# Fitting a nanobody to a bacterial PIN domain

A tryptophan marks this site on a bacterial PIN domain-containing protein. With several phenylalanines and a methionine, it forms a hydrophobic patch on a mostly helical surface bordered by acidic residues.

Target sequence: MILVDTNIIIDFWKQPSEKYKKVFMNEDIAICGIVIAELIHGAKTEKEIKKIIEALDCFTFLNISEKDWFEIGKLLNKLKNKGLNFPFQDGVLSYLAIKNNFAIWTNDKHFDLIQKNIQKLKIYKID

Starting nanobody: QVQLVESGGGLVQPGRSLRLSCAASGYNFGRFPTAWYRQAPGKQRELVASITRSGSTSYADSVKGRFTISRDNGKNTVYLQMNSLKPEDTAVYYCNVFFLGYWGQGTQVTVSS

Modelled complex:
Amino acid sequence: MILVDTNIIIDFWKQPSEKYKKVFMNEDIAICGIVIAELIHGAKTEKEIKKIIEALDCFTFLNISEKDWFEIGKLLNKLKNKGLNFPFQDGVLSYLAIKNNFAIWTNDKHFDLIQKNIQKLKIYKID
Amino acid sequence: QVQLVESGGGLVQPGRSLRLSCAASGYNFGRFPTAWYRQAPGKQRELVASITRSGSTSYADSVKGRFTISRDNGKNTVYLQMNSLKPEDTAVYYCNVFFLGYWGQGTQVTVSS
């Protein structure tokens, strides 16, 4: 299963490629609350918000428990102690991917650096 | 080779009913929400009704109480039951699979005396 980053969805909506369509059709895609909130925050009208919510119905939603928040904090602290300061959202996605044994689908090179330090992290390569 | 094929359009008098069908193929129909859109001449395409994977429905204000969207996953088909049709409902009706962005070719509905 693939955990998708916000920017993959945004890029797909701007310019839907056949490669991206094939992934969305053929792979099981998971999404978390951070990505949902970012997509909705970017909308300009209530009609757009409604369309976003309905479009995301095709994804598996991953909940984040109170215990998970403690573990996300520990992960980010561990990376900081190695001199790696990432956006908070990258820590959340990395934790969820590792916990669920999912591959992250993203174009953000931060995840390549995280993977070098946490080898359990899987990154989905479209090619 | 995703295909969405609409049918059931036609010319009808005001107050009558039509049932549109959208037959889907080439993807896992049951995984994706589906919608009906319409486009009247000179106007932008607008969302009419949508249905989620679980069967939850949503409607534009202009069609609430008159139109009903439904799905049959066994037949890979989405329906739009259109009751109490008005001249304002005259449009080409399109089926769309949400998120993937595939469209059918459309079916004409004309409501006229």

Every structure here is modelled, and every verdict on binding is a prediction from scoring that model's interface, not a measurement.

At the start, the binder's CDR3 lays Phe99 against the target's Trp13 and neighbouring phenylalanines. CDR1 covers target Met25 and Cys58, while CDR2 meets the acidic Glu54 and Asp57. Each round alters the binder and is judged against the best design so far.

## Round 1: T52K/F99E

The T52K/F99E pair is far inferior by the score. Beforehand, CDR2's Thr52 rests on target Asp57 and Phe99 sits among the target's aromatic rings; afterwards, the binder cannot be placed reliably. Putting a charge into a hydrophobic patch is the likely cause, though the swaps are not separated.

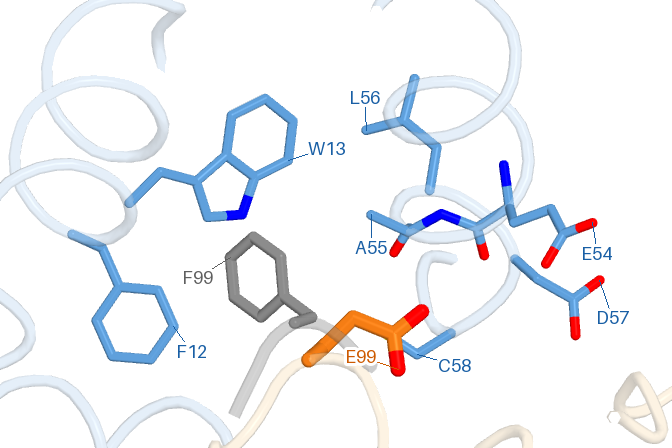
F99E near target Phe12, Trp13 and Ala55, with the old side chain gray, the new one orange and target residues blue. Throughout, dashed lines are the polar contacts of just the one model drawn; the text goes by what most predictions agree on, which may be fewer bonds.

## Round 2: F98V/Y102R

Swapping in F98V/Y102R leaves the score about level, so the starting design stays. In CDR3, Val98 keeps the contact with target Glu54 and adds Ala55. Arg102 gives up tyrosine's hydrogen bond to target Glu18 and brings positive charge near Lys21, while binder Ser58 loses its bond to target Lys50. Gains and losses may cancel.

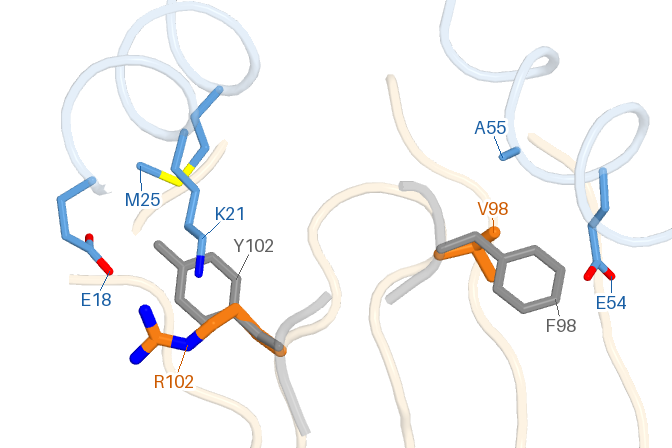
F98V and Y102R with target Glu18, Lys21, Glu54 and Ala55.

## Round 3: R31L

R31L is expected to hurt. Arg31, in CDR1, hydrogen-bonds to the target backbone at Met25 and Glu27. A leucine side chain cannot donate such bonds, which may be why the model finds no dependable arrangement.

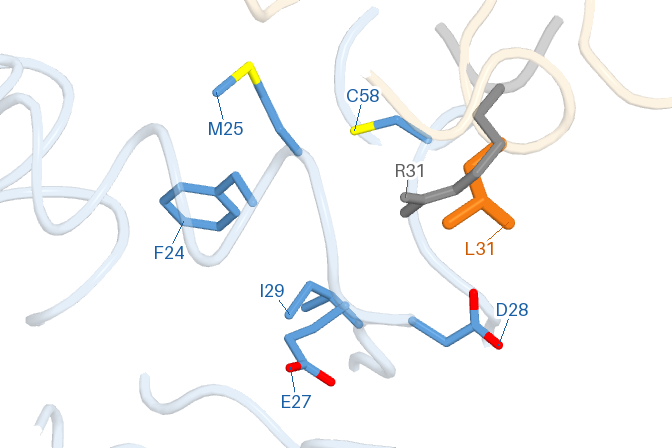
R31L beside target Met25, Glu27 and Asp28.

## Round 4: L100W

By the score, L100W is inferior. CDR3's Leu100 touches target Phe24 and Met25, and tryptophan extends that reach to Phe12, Cys58 and Phe59. Other contacts appear too, but binder Arg31 and Ser50 lose hydrogen bonds to target Met25 and Glu54 respectively, and Phe99 leaves target Cys58. The large ring seems to win space at its neighbours' expense.

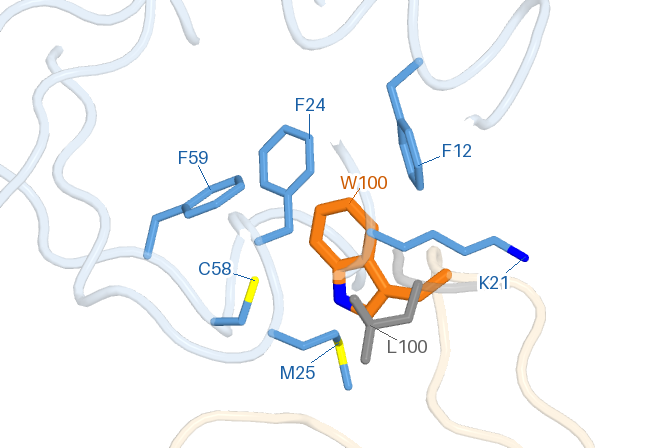
L100W among target Phe12, Phe24, Met25 and Phe59.

## Round 5: P33A

P33A makes little difference to the score and is not kept. CDR1's Pro33 lies against target Asp57 and Cys58, whereas alanine only grazes Asp57. Elsewhere, binder Leu100 gains a backbone hydrogen bond to target Lys21, and Ser58 loses its bond to target Lys50. The proline's contacts appear dispensable.

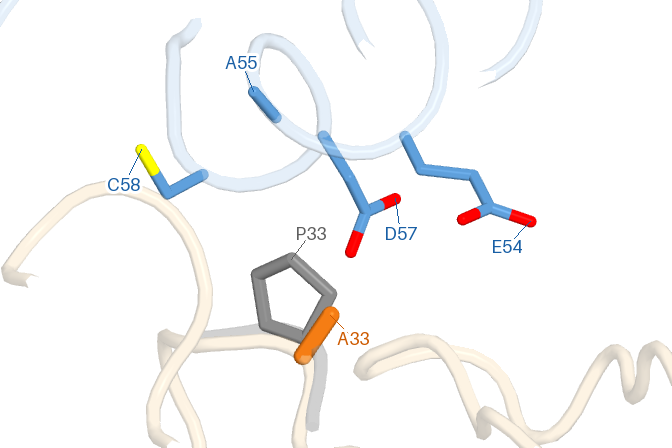
P33A next to target Asp57 and Cys58.

## Round 6: F98Y/Y102R

Together, F98Y/Y102R are expected to hurt. Tyr98 adds a hydrogen bond to target Glu54 and contact with Ala55, while Arg102 again trades the bond to target Glu18 for a place near the like-charged Lys21. Only position 98 differs from round 2, suggesting that compact valine suits it better than a ring, even one that hydrogen-bonds.

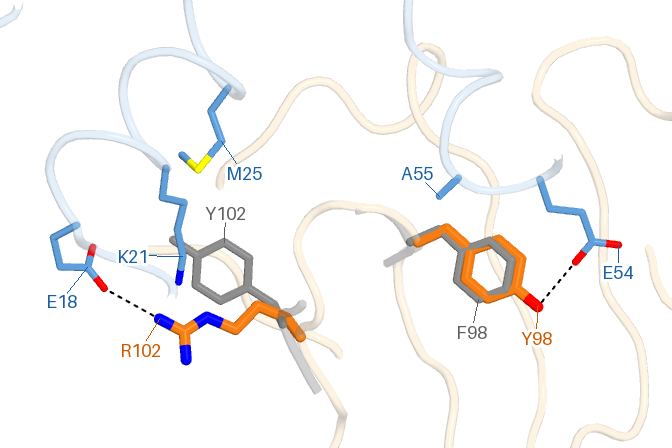
F98Y and Y102R with target Glu18, Lys21, Glu54 and Ala55.

## Round 7: R31E/Y59E

With R31E/Y59E, the design is markedly inferior by the score. Arg31 had bonded to the target backbone, whereas CDR2's Tyr59 had no lasting target contact. The variant has no trustworthy placement. Glutamate at 31 plausibly clashes in charge with the target's acidic loop, but the swap at 59 may contribute.

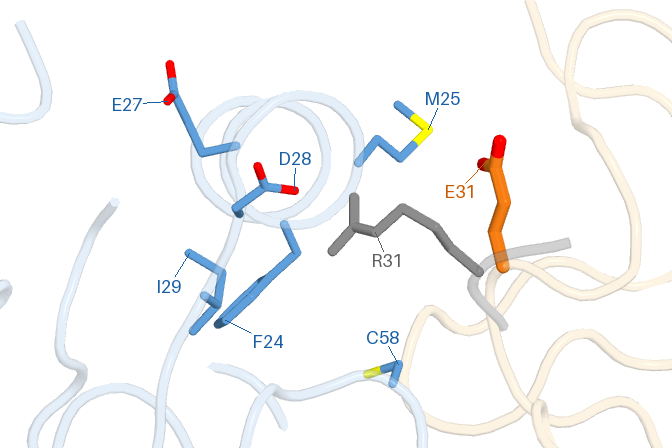
R31E laid onto the earlier design's pose, near target Met25, Glu27 and Asp28.

## Round 8: T34H/T52L

The T34H/T52L pair is superior by the score and becomes the best design so far. Where Thr52 touched only target Asp57, Leu52 also reaches Glu54; acidic side chains have carbon stems that a leucine can cover. CDR1's position 34 makes no sustained target contact before or after. The wider packing may explain the gain, but an indirect effect of His34 cannot be excluded, and both swaps carry forward.

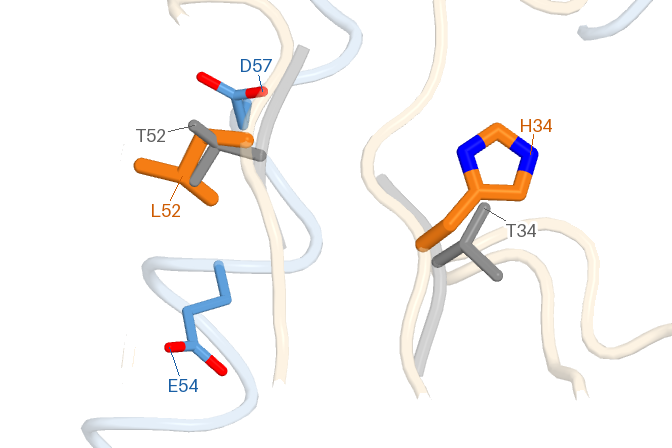
T52L and T34H with target Glu54 and Asp57.

## Round 9: R31E

On its own, R31E is expected to hurt. In the best design so far, Arg31 bonds to the target backbone at Phe24, Met25 and Glu27 and forms a salt bridge with Asp28. Glu31 loses all of this and merely brushes target Cys58. This part of the target apparently favors a positively charged hydrogen-bond donor.

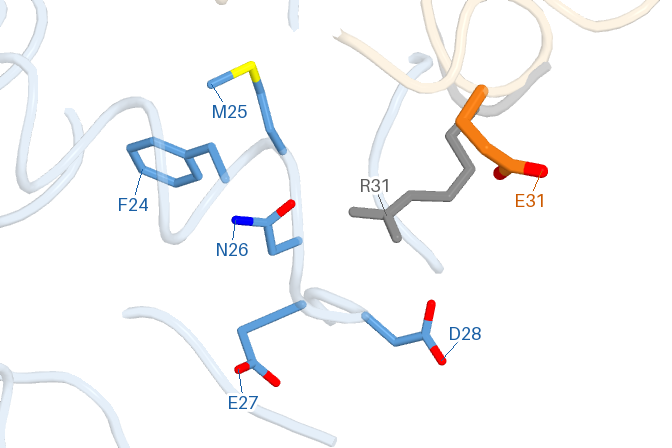
R31E beside target Phe24, Met25, Glu27 and Asp28.

## Round 10: F98I

F98I is expected to help greatly, and it joins T34H/T52L in the best design so far. Phe98 leaned on target Glu54, whereas Ile98 settles against Ala55; binder Phe99 also loses touch with target Ile9. A branched aliphatic side chain probably fits beside the small alanine better than a ring, in keeping with rounds 2 and 6. The contacts alone do not explain so large a gain.

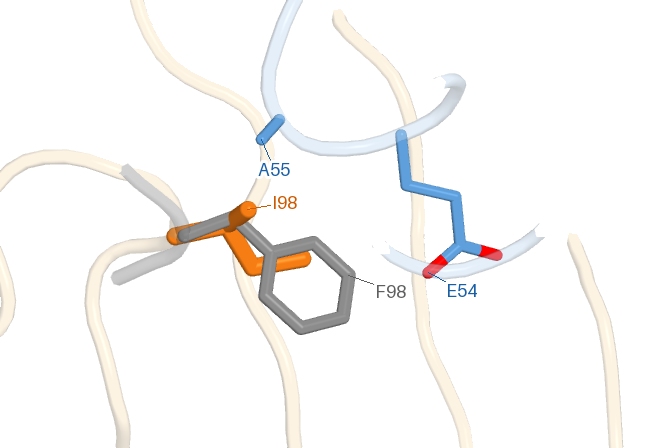
F98I next to target Glu54 and Ala55.

## Round 11: P33A

In this new background, P33A is again roughly neutral by the score. Alanine keeps the contact with target Asp57 and drops Cys58, seemingly at little cost. Proline stays.

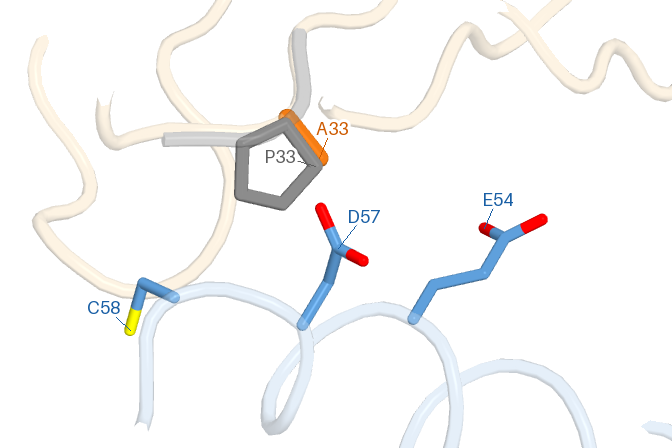
P33A with target Glu54, Asp57 and Cys58.

## Round 12: F32W/L52F

The score rates F32W/L52F inferior. In CDR1, Trp32 keeps target Cys58 but exchanges Met25 for Phe24, while binder Leu100 shifts from target Phe24 to Lys21. Phe52 reaches the same acidic pair as leucine did. As in round 4, a tryptophan may be crowding a neighbour, though either swap could be responsible.

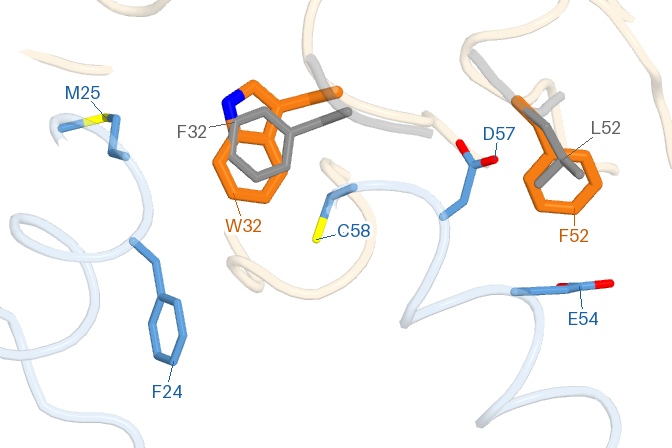
F32W and L52F with target Phe24, Met25, Glu54 and Asp57.

## Round 13: F99L/L100M

F99L/L100M is expected to hurt badly. Leu99 retains target Phe12, Ala55 and Phe59 but no longer reaches Trp13, Phe24 or Cys58. Met100 keeps leucine's partners. Binder Tyr102 also loses its bond to target Glu18 and contacts target Met25, which framework Val2 leaves. The likeliest reading is that leucine underfills the space at 99, although Met100 may share the blame.

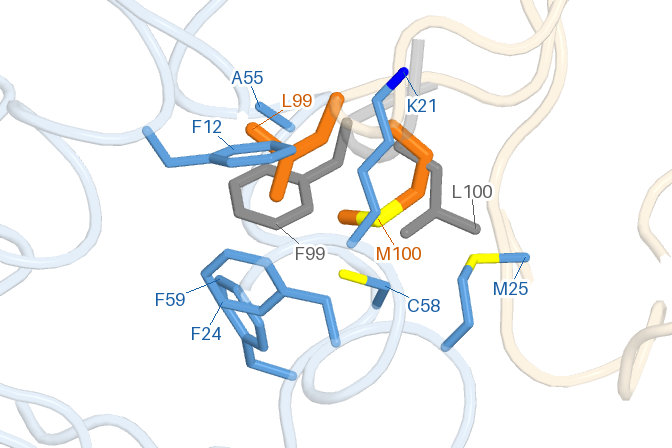
F99L and L100M among target Phe12, Phe24, Met25 and Phe59.

## Round 14: R31K

R31K scores about the same, and arginine is retained. Lysine still bonds to the target backbone at Phe24 and Glu27, without the Met25 bond or the Asp28 salt bridge. Alongside the leucine and glutamate results, this suggests that a positive donor to the backbone matters more than that particular bridge.

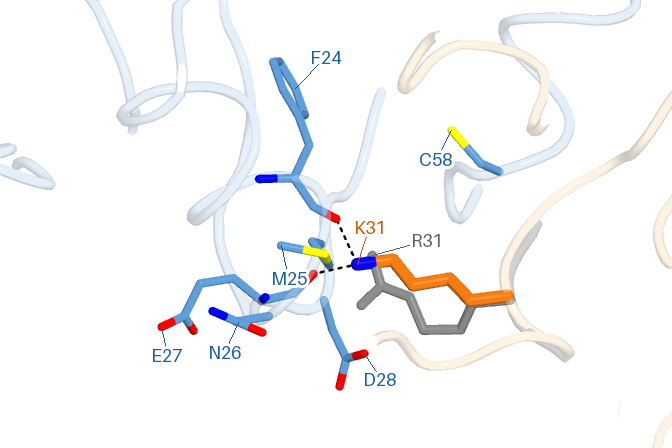
R31K beside target Phe24, Met25, Glu27 and Asp28.

## Round 15: S58T/Y102R

The S58T/Y102R variant comes out inferior by the score. In CDR2, serine and threonine at 58 both just skim target Glu54. Arg102 forfeits tyrosine's contacts with target Glu18 and Lys21 and finds no stable replacement. Binder Tyr27 and Leu100 also part from target Met25 and Phe24 respectively. Losing the tyrosine is the more probable cause, but Y102R is not tested alone.

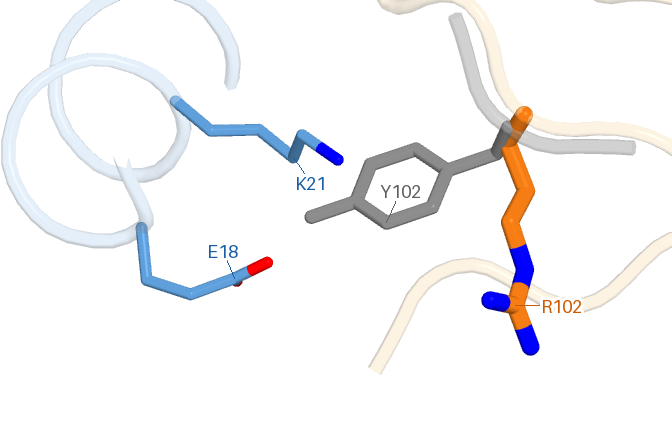
Y102R near target Glu18 and Lys21.

## Round 16: P33H/I98D

Combining P33H/I98D is expected to hurt severely. His33 trades proline's packing for a hydrogen bond to the backbone of target Glu54, and Asp98 abandons target Ala55. Binder Ser50 loses its bond to target Glu54, and Leu100 its contact with target Phe24. An acid at 98 plausibly suits neither the alanine nor the nearby glutamate, though the histidine's share is unknown.

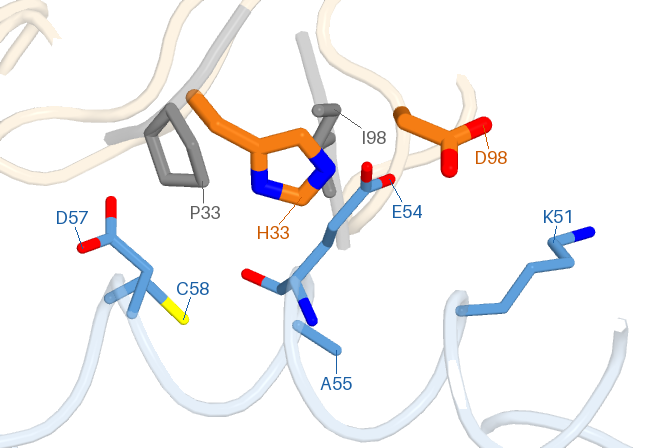
P33H and I98D with target Glu54, Ala55, Asp57 and Cys58.

## Round 17: R53D

R53D is inferior by the score. CDR2's Arg53 lies along target Asp57 and hydrogen-bonds with it. Aspartate preserves the bond made by the binder's backbone, but loses the other contacts and sets one negative charge beside another. Repulsion probably adds to the loss.

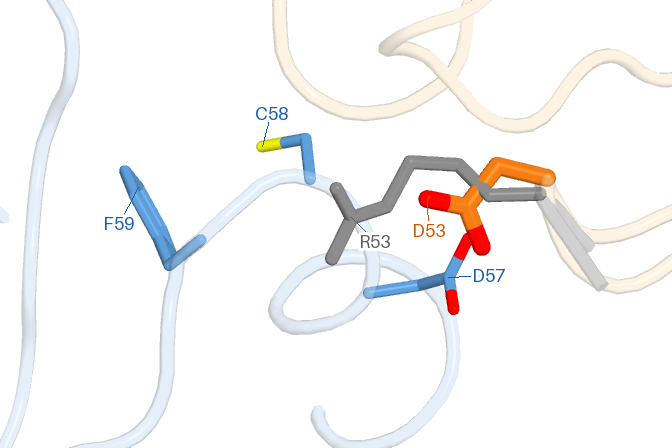
R53D beside target Asp57, Cys58 and Phe59.

## The design with T34H/T52L/F98I

The best design overall carries T34H/T52L/F98I. It is far superior to the start by the score, and its interface is predicted with confidence.

Final sequence: QVQLVESGGGLVQPGRSLRLSCAASGYNFGRFPHAWYRQAPGKQRELVASILRSGSTSYADSVKGRFTISRDNGKNTVYLQMNSLKPEDTAVYYCNVIFLGYWGQGTQVTVSS

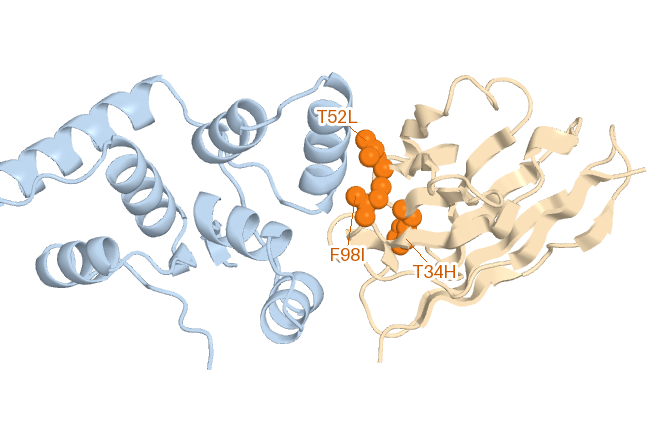
The final complex, with the target pale blue, the binder pale orange and side chains that differ from the start as orange spheres.

## What this target wants

The predictions favor a hydrophobic CDR3 with well-matched shapes: phenylalanine at 99 against the target's Trp13 and surrounding rings, leucine at 100 over target Phe24 and Met25, and branched, aliphatic isoleucine at 98 beside target Ala55.

Around that core, they favor arginine or lysine at binder position 31 to bond with the target backbone, arginine at 53 beside target Asp57, and probably tyrosine at 102 for target Glu18. Leucine at 52 and histidine at 34 are supported as a pair, while position 33 accepts proline or alanine.

They disfavor acids at binder positions 31 and 53, leucine at 31 and tryptophan at 100. Paired swaps also caution against acids at 98 or 99, a smaller side chain at 99, and added bulk at 32 and 52. Extra contacts are not expected to help when they displace those a neighbour already makes.